Design review of an antibody Fv against an ECF sigma factor

The target, an RNA polymerase sigma-24 subunit (ECF subfamily) from Actinomycetes: MDGQARLEEFADYAAARQSHLKRTAFLLCGDWHEAQDLTQTALLNLCKAWPRAKRADSIDAYAQKTLINAYLGGRRKRIREREVHAAVAVTATPFAREDQPDLRLALLAALAELPPRGRAVVVLRFWADFSIEATAAALECSTGNVKSHSSRALVRLRELLGDSLADFEYSREGGQR

The starting Fv: VH: EVQLVESGGGLIQPGGSLRLSCVVSGFDFRYTVMSWIRQAPGKGLEWVSVIYIANPTKYADSVKGRFTISRDSSQNTLYLQMNSLRAEDTAVYYCARSNRVLDAWGQGTLVTVSS VL: DIQMTQSPSPLSASVGDRVTITCQASQDIDDELNWYQQKPGKAPKLLIHDADILEAGVPSRFSGSGSGTDFTFTISSLQPEDIATYYCQQDYTLPGTFGGGTKVEIK

Modelled complex:
Amino acid sequence: MDGQARLEEFADYAAARQSHLKRTAFLLCGDWHEAQDLTQTALLNLCKAWPRAKRADSIDAYAQKTLINAYLGGRRKRIREREVHAAVAVTATPFAREDQPDLRLALLAALAELPPRGRAVVVLRFWADFSIEATAAALECSTGNVKSHSSRALVRLRELLGDSLADFEYSREGGQR
Amino acid sequence: EVQLVESGGGLIQPGGSLRLSCVVSGFDFRYTVMSWIRQAPGKGLEWVSVIYIANPTKYADSVKGRFTISRDSSQNTLYLQMNSLRAEDTAVYYCARSNRVLDAWGQGTLVTVSS
Amino acid sequence: DIQMTQSPSPLSASVGDRVTITCQASQDIDDELNWYQQKPGKAPKLLIHDADILEAGVPSRFSGSGSGTDFTFTISSLQPEDIATYYCQQDYTLPGTFGGGTKVEIK
């Protein structure tokens, strides 16, 4: 493959999808600065793997997996900074839905209370819409492990949010148009 | 800079009531999980109560029905209302912030329940 | 409730010694275990979370390891300022439960 042509194809994909990847990164990190850094790391890794990514059944799924793997690989360093950045991120979040701003802020805070692997499972399953099997493949674990982490994470989210969790699921589905 | 400062401890008779306060600064208190943890003299740490992001609450069985956790986000203050106090409630009471883990603690306030 | 069992308790050691404290959970808690230091008359302080991640500003002589049910906290070279009681805590289920503590003293 011509190196110039490869770079142009990748650059076009990145321009089209960078915002969605950054939103996924923000749900994982809880901080826009860390989300930007994570997104750039994921895009660098995707660029390196571009010939393989083009051959995948879904380039978008490949990109999401690349982002999640970068997140889990780097989580040990990022946790120490979240107390300051989480407060800033909550107040500065530019999500499109205006009808439930307190629900969005509460959900972001709740995701930040999940352990990193459980958070990744929830984001892949419910934001990125991965199947249980696709999530297991992406996280290199069993489907039973995905079900276990998903179940524990949903119990934790109900404890953190109470009845508001059902309202968020409806609001998230409506807001994706 | 995160700070948590407890107050309201003191000497009280069995059956009495006290309200503890924890004034916080340096973080967005509105959407933060907060806990009360206590330590009886010479003993280990015991979780007492938690208030979650959307204000659901949970209590240790030993205090359920007697203690109430609440917060006033406009005052940056967490409260623990303690009613029907017993001798076994004698402890230093800490407030603590959860940022997934209990990463910030106050200095504690002593509650002594004695005849 | 998940029970957390610490050993030894108490522990005496000399300055410069390697100190090891163990914590055992009554069930598999993955890596969701934290370590706290409480110096006499002071509030607890988080040192390590998720079994082996040092909190910011914690000296590198402190380390943690383990997963599942068996966890280890290590001070590679004991210093006089490390005299404290050390607690493990699981946060696999809420509310998190604490171990009984290990008081570390200088011989």

The site was mostly helical. The heavy chain covered a nonpolar patch formed by target L105, A106, A109, A110 and L160, bordered by acidic D102, E113 and E159. The light chain faced a basic stretch including target R75, R76, R152 and R156.

All structures and outcomes here were computed, not measured. Binder residues are marked heavy or light, and numbering runs sequentially along each chain. Each variant was built on the best design so far, called the template.

The light E32Y variant was predicted to reduce affinity. The CDR-L1 glutamate had rested against target P115 and formed a salt bridge with target R152. Tyrosine gave no reliable pose, plausibly because a bulky neutral ring could not replace that charge pairing.

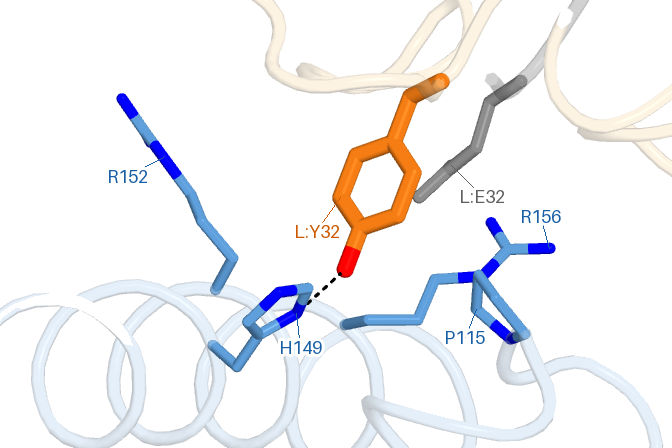
Light E32Y near target P115, R152 and R156, with the old side chain gray, the new one orange and target residues blue. Each close-up shows one of several predicted models, with close polar atoms joined by dashes; the text goes by what most predictions agree on, which may be fewer bonds.

Heavy R30L likely left complex formation about unchanged in the model, and was not kept. The CDR-H1 arginine had only grazed target L105, and leucine found no lasting contact. Light A56 lost its contact with target R80 at little apparent cost.

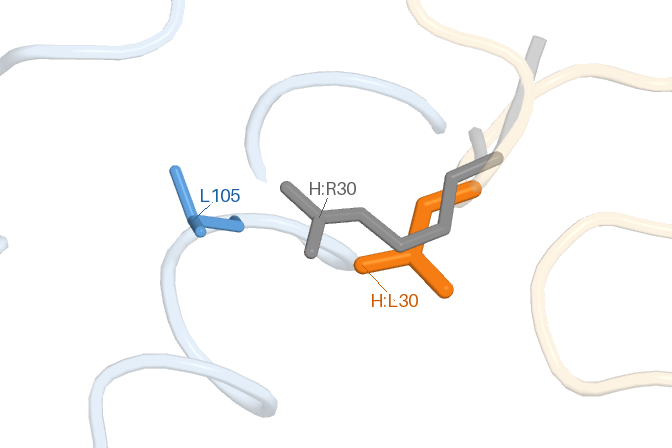
Heavy R30L beside target L105.

Computationally, the heavy R97Y variant bound less well than the template. The CDR-H3 arginine had only brushed target E83, yet the variant could not be placed with confidence. So marginal a contact did not explain the loss.

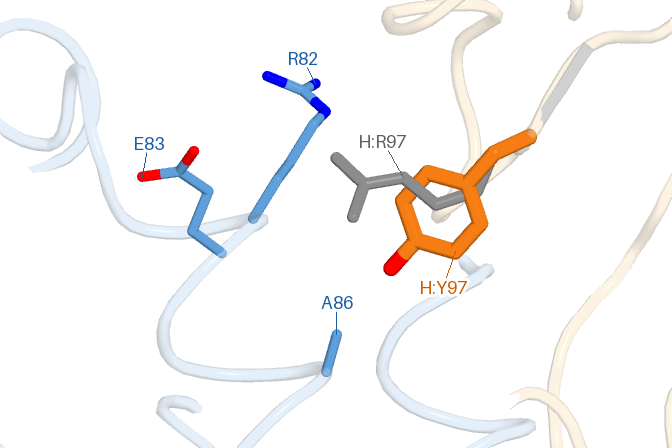
Heavy R97Y near target R82, E83 and A86.

Predicted binding strength for heavy Y52K was lower than for the template. The CDR-H2 tyrosine had lain against target E159 and L160, and lysine yielded no dependable pose. A broad ring seemed to suit this surface better than a flexible positive side chain, despite the nearby glutamate.

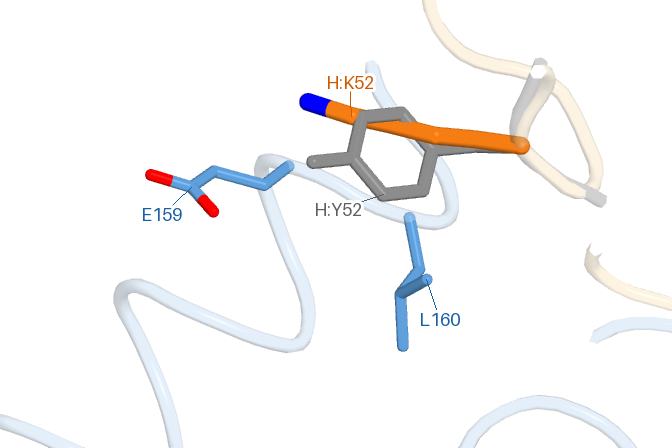
Heavy Y52K beside target E159 and L160.

With heavy R100H, binding was expected to decrease. This CDR-H3 arginine had sat near the like charges of target R82 and R119, but also lay along target E113, L114 and P116, with a backbone hydrogen bond to E113. Histidine left the pose uncertain, perhaps because it was too short to cover that surface.

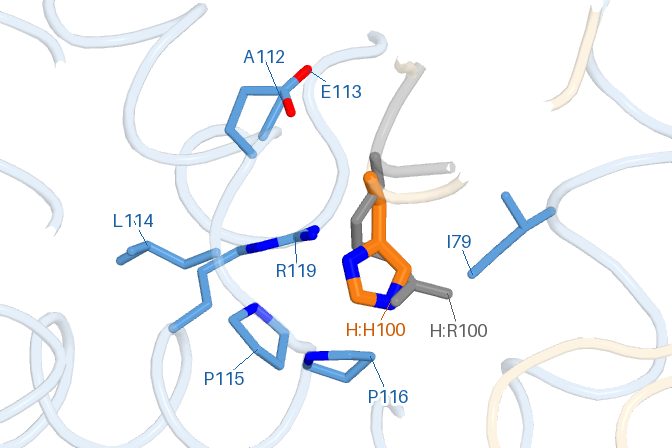
Heavy R100H near target E113, L114, P116 and R119.

Heavy P56N was predicted to enhance affinity and became the template. The CDR-H2 proline had only skimmed target E159 through G162, whereas asparagine hydrogen-bonded to the backbone of target E159. Proline cannot donate such a bond, and gaining it may have outweighed the light-chain contacts with target I79 and R80 that were lost as the binder shifted.

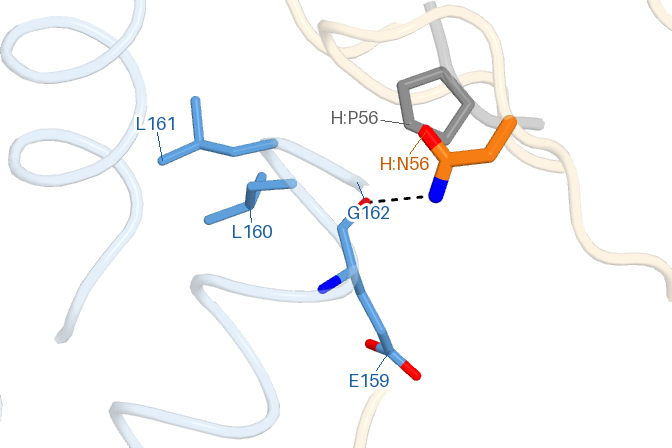
Heavy P56N beside target E159 through G162.

Light Y92Q likely had little effect on modelled complex formation, so the template stayed. Glutamine kept the CDR-L3 tyrosine's packing against target R152 but lost its backbone hydrogen bond to target R156. Neither the ring nor that bond appeared essential.

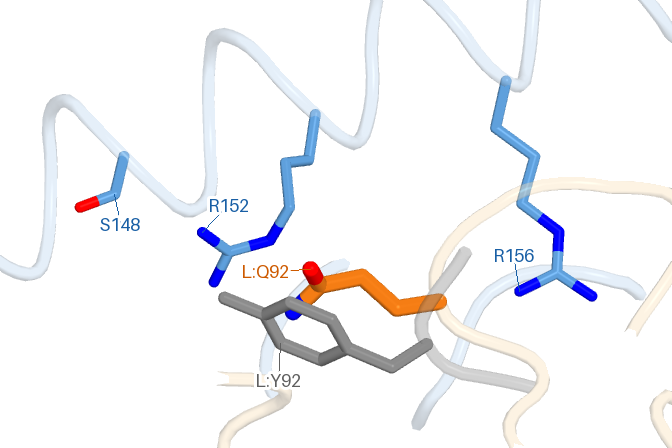
Light Y92Q near target S148, R152 and R156.

In the computation, heavy I53W bound less favorably than the template. The CDR-H2 isoleucine had nestled against target A106, A109, A110 and L160, pairing backbones with L160. Tryptophan still bonded to target L160 but traded A106 for E113, and the binder moved. Heavy Y52 gained a hydrogen bond to target E159, while heavy Y31, V33 and A54 lost interactions with target D102, E113 and L160, respectively. The ring was probably too large for this patch.

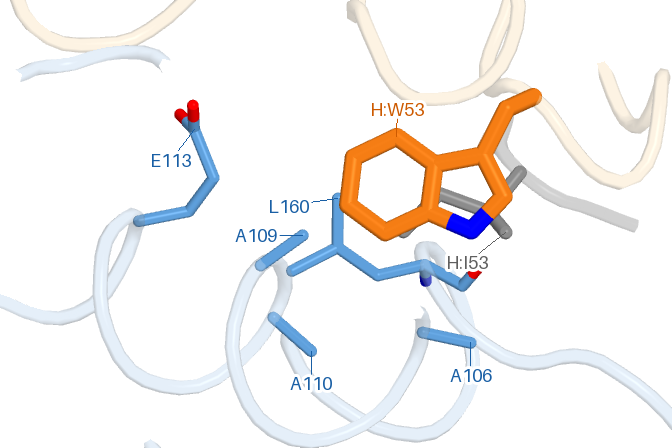
Heavy I53W among target A106, A109, A110, E113 and L160.

Predicted binding strength for heavy R30Y was about level with the template, and the swap was dropped. The arginine by then formed a salt bridge with target D102, while tyrosine leaned on target P101. In the shifted pose, heavy Y31 moved its hydrogen bond to the backbone of target D102. These exchanges seemed to cancel.

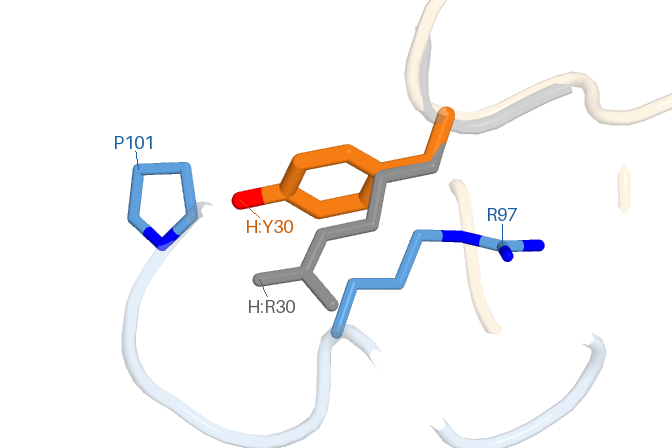
Heavy R30Y near target R97 and P101, with the old binder overlaid on the new pose.

With heavy A54M, binding was expected to increase, and this variant became the template. The CDR-H2 alanine had touched target L161 and paired backbones with target L160. Methionine gave up that bond but reached target P101, L161 and S164, suggesting that a longer nonpolar side chain filled unused space. As the pose adjusted, heavy N99 met target R82 and heavy Y31 switched its bond to the backbone of target D102.

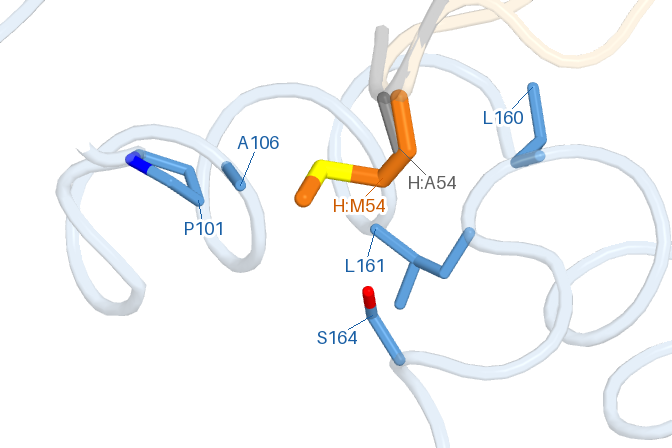
Heavy A54M near target P101, L161 and S164, with the old binder overlaid on the new pose.

The variant combining heavy R30K, Y52N, N56V and S98R was predicted to reduce affinity. Heavy K30 formed a salt bridge with target D102 in place of contacts with target E98. Heavy N52 bonded to the backbone of target E159 and L160 but lost the packing against E159, and heavy V56 made no stable contact. Heavy R98 turned a hydrogen bond with target E113 into a salt bridge, while approaching positive target R156. The pose also moved. Removing the heavy Y52 ring and N56 amide may have hurt, but no swap was isolated.

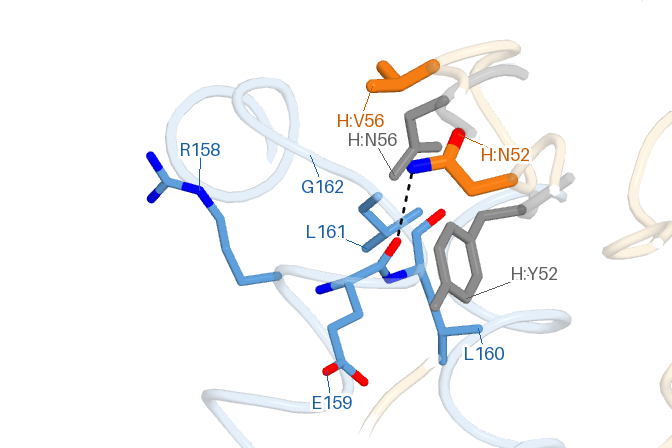
Heavy Y52N and N56V beside target R158 through G162.

Heavy R100D was predicted to strongly disfavor complex formation. The arginine had spanned target R82, E113, L114 and P115, and aspartate produced no trustworthy pose. Although an acid might have complemented target R82 and R119, this one was probably too short and may have been repelled by target E113.

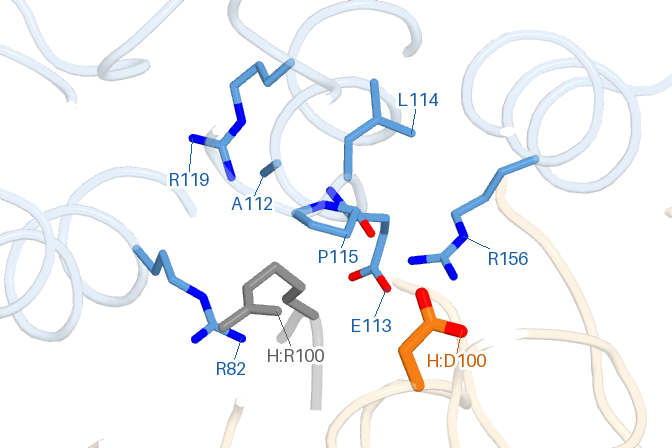
Heavy R100D, overlaid on the earlier pose, near target R82, E113, P115 and R119.

Computationally, heavy M54N bound far less well than the template. Methionine had contacted target P101, L161 and S164, whereas the asparagine variant could not be reliably placed. Since both alanine and methionine had supported a pose, the position appeared to prefer nonpolar side chains.

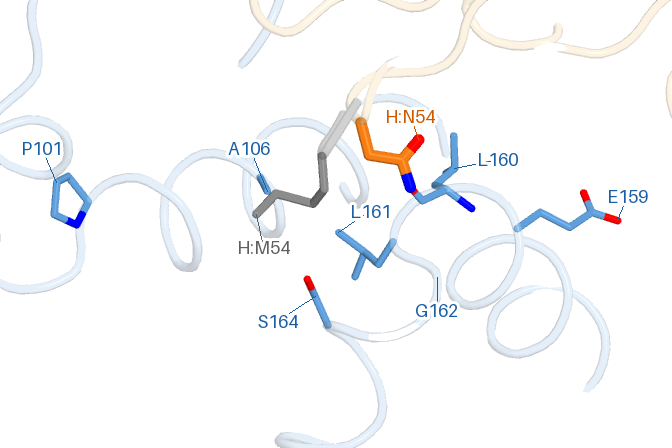
Heavy M54N near target P101, L161 and S164.

For heavy D28G, R30V and R100S together with light E32V, predicted binding strength was far lower than for the template. Heavy D28 had touched target A89 and V90, heavy R30 had held target E98, and heavy R100 had covered target E113 through P115. Light E32 had formed salt bridges with target R152 and R156. No convincing pose emerged with the smaller, uncharged replacements, and their separate effects remained unknown.

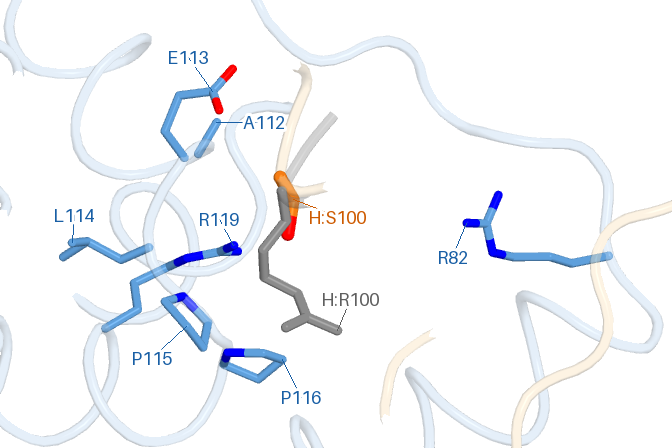
Heavy R100S near target R82, E113, L114 and P115.

With light H49Q, binding was expected to increase, and the swap was carried forward. Both residues at this framework position touched target I79, so that contact did not explain the gain. Nearby, light D50 regained a salt bridge with target R75 and light D52 added a backbone hydrogen bond to target R76. These may have outweighed heavy R100 nearing the like charge of target R75 and heavy N99 leaving target R82.

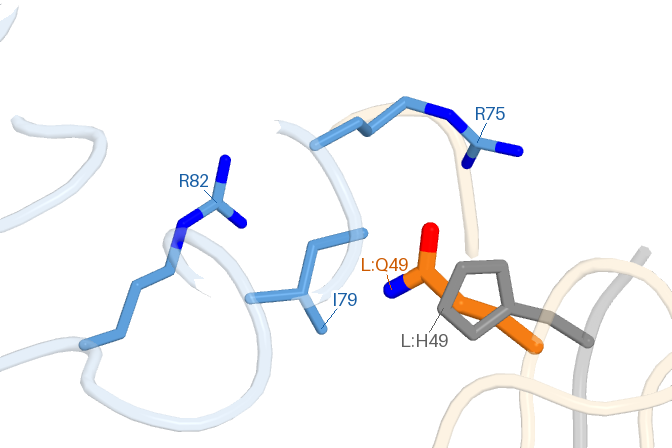
Light H49Q near target R75, I79 and R82.

The variant combining heavy Y31F, S98R and R100Y with light D91T was predicted to enhance affinity and became the template. Heavy F31 lost the hydrogen bond to target D102 but lay against D102, L105 and A106, and heavy R30 regained its salt bridge with that aspartate. Heavy R98 replaced a hydrogen bond to target E113 with packing, while light T91 retained the backbone bond to target R156. Heavy Y100 preserved the contacts with target E113, L114 and P115 without placing a positive charge near target R75, R119 and R156. Reduced repulsion was a plausible contribution, though credit belonged to the set.

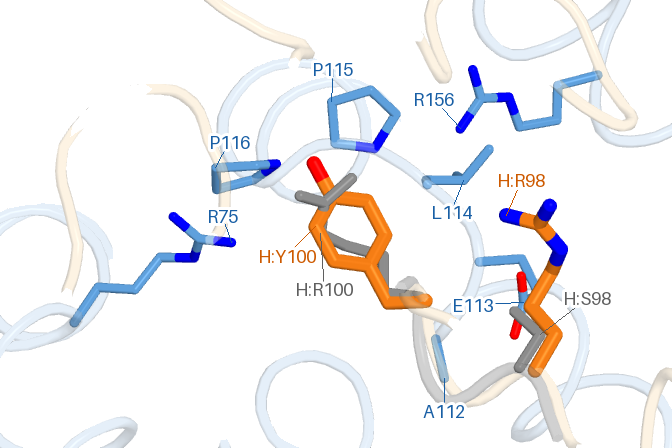
Heavy R100Y and S98R near target R75, E113, L114, P115 and R156.

Heavy V33R was predicted to strongly disfavor complex formation. The CDR-H1 valine had sat against target E113, and arginine gave no reliable pose. Opposite charges might have attracted, but there was probably too little room for so long a side chain.

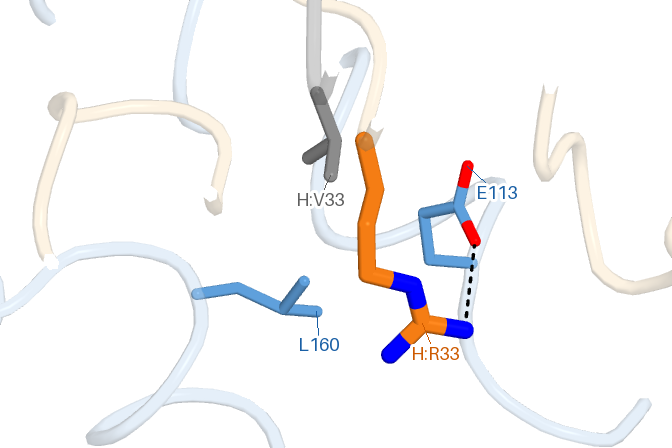
Heavy V33R beside target E113 and L160.

The best design overall carried heavy Y31F, A54M, P56N, S98R and R100Y with light H49Q and D91T. It was predicted to bind far better than the start, with a confidently modelled interface.

Its sequence: VH: EVQLVESGGGLIQPGGSLRLSCVVSGFDFRFTVMSWIRQAPGKGLEWVSVIYIMNNTKYADSVKGRFTISRDSSQNTLYLQMNSLRAEDTAVYYCARRNYVLDAWGQGTLVTVSS VL: DIQMTQSPSPLSASVGDRVTITCQASQDIDDELNWYQQKPGKAPKLLIQDADILEAGVPSRFSGSGSGTDFTFTISSLQPEDIATYYCQQTYTLPGTFGGGTKVEIK

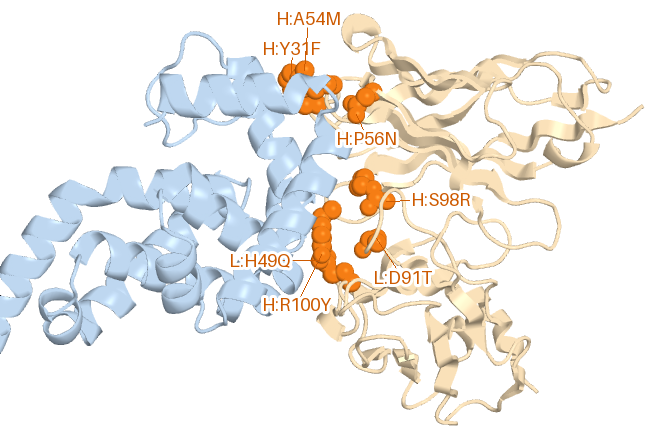
The final complex, with the target pale blue, the binder pale orange and side chains changed from the start as orange spheres.

The predictions favored a CDR-H2 fitted closely around target E159, L160 and L161: an aromatic ring at heavy 52, a compact hydrophobe at heavy 53, a longer nonpolar side chain at heavy 54 and a hydrogen-bonding amide at heavy 56. Around target E113, they favored a small side chain at heavy 33 and a large one at heavy 100, where tyrosine was tested only alongside other swaps. Facing the target's arginines, the favored light chain kept acids at 32, 50 and 52, with glutamine at 49. Heavy 30 and light 92 tolerated the single swaps tried. The predictions argued against extra bulk at heavy 33 or 53, asparagine at heavy 54, short side chains at heavy 100, tyrosine at heavy 97 or light 32, and charge matching at the expense of fit.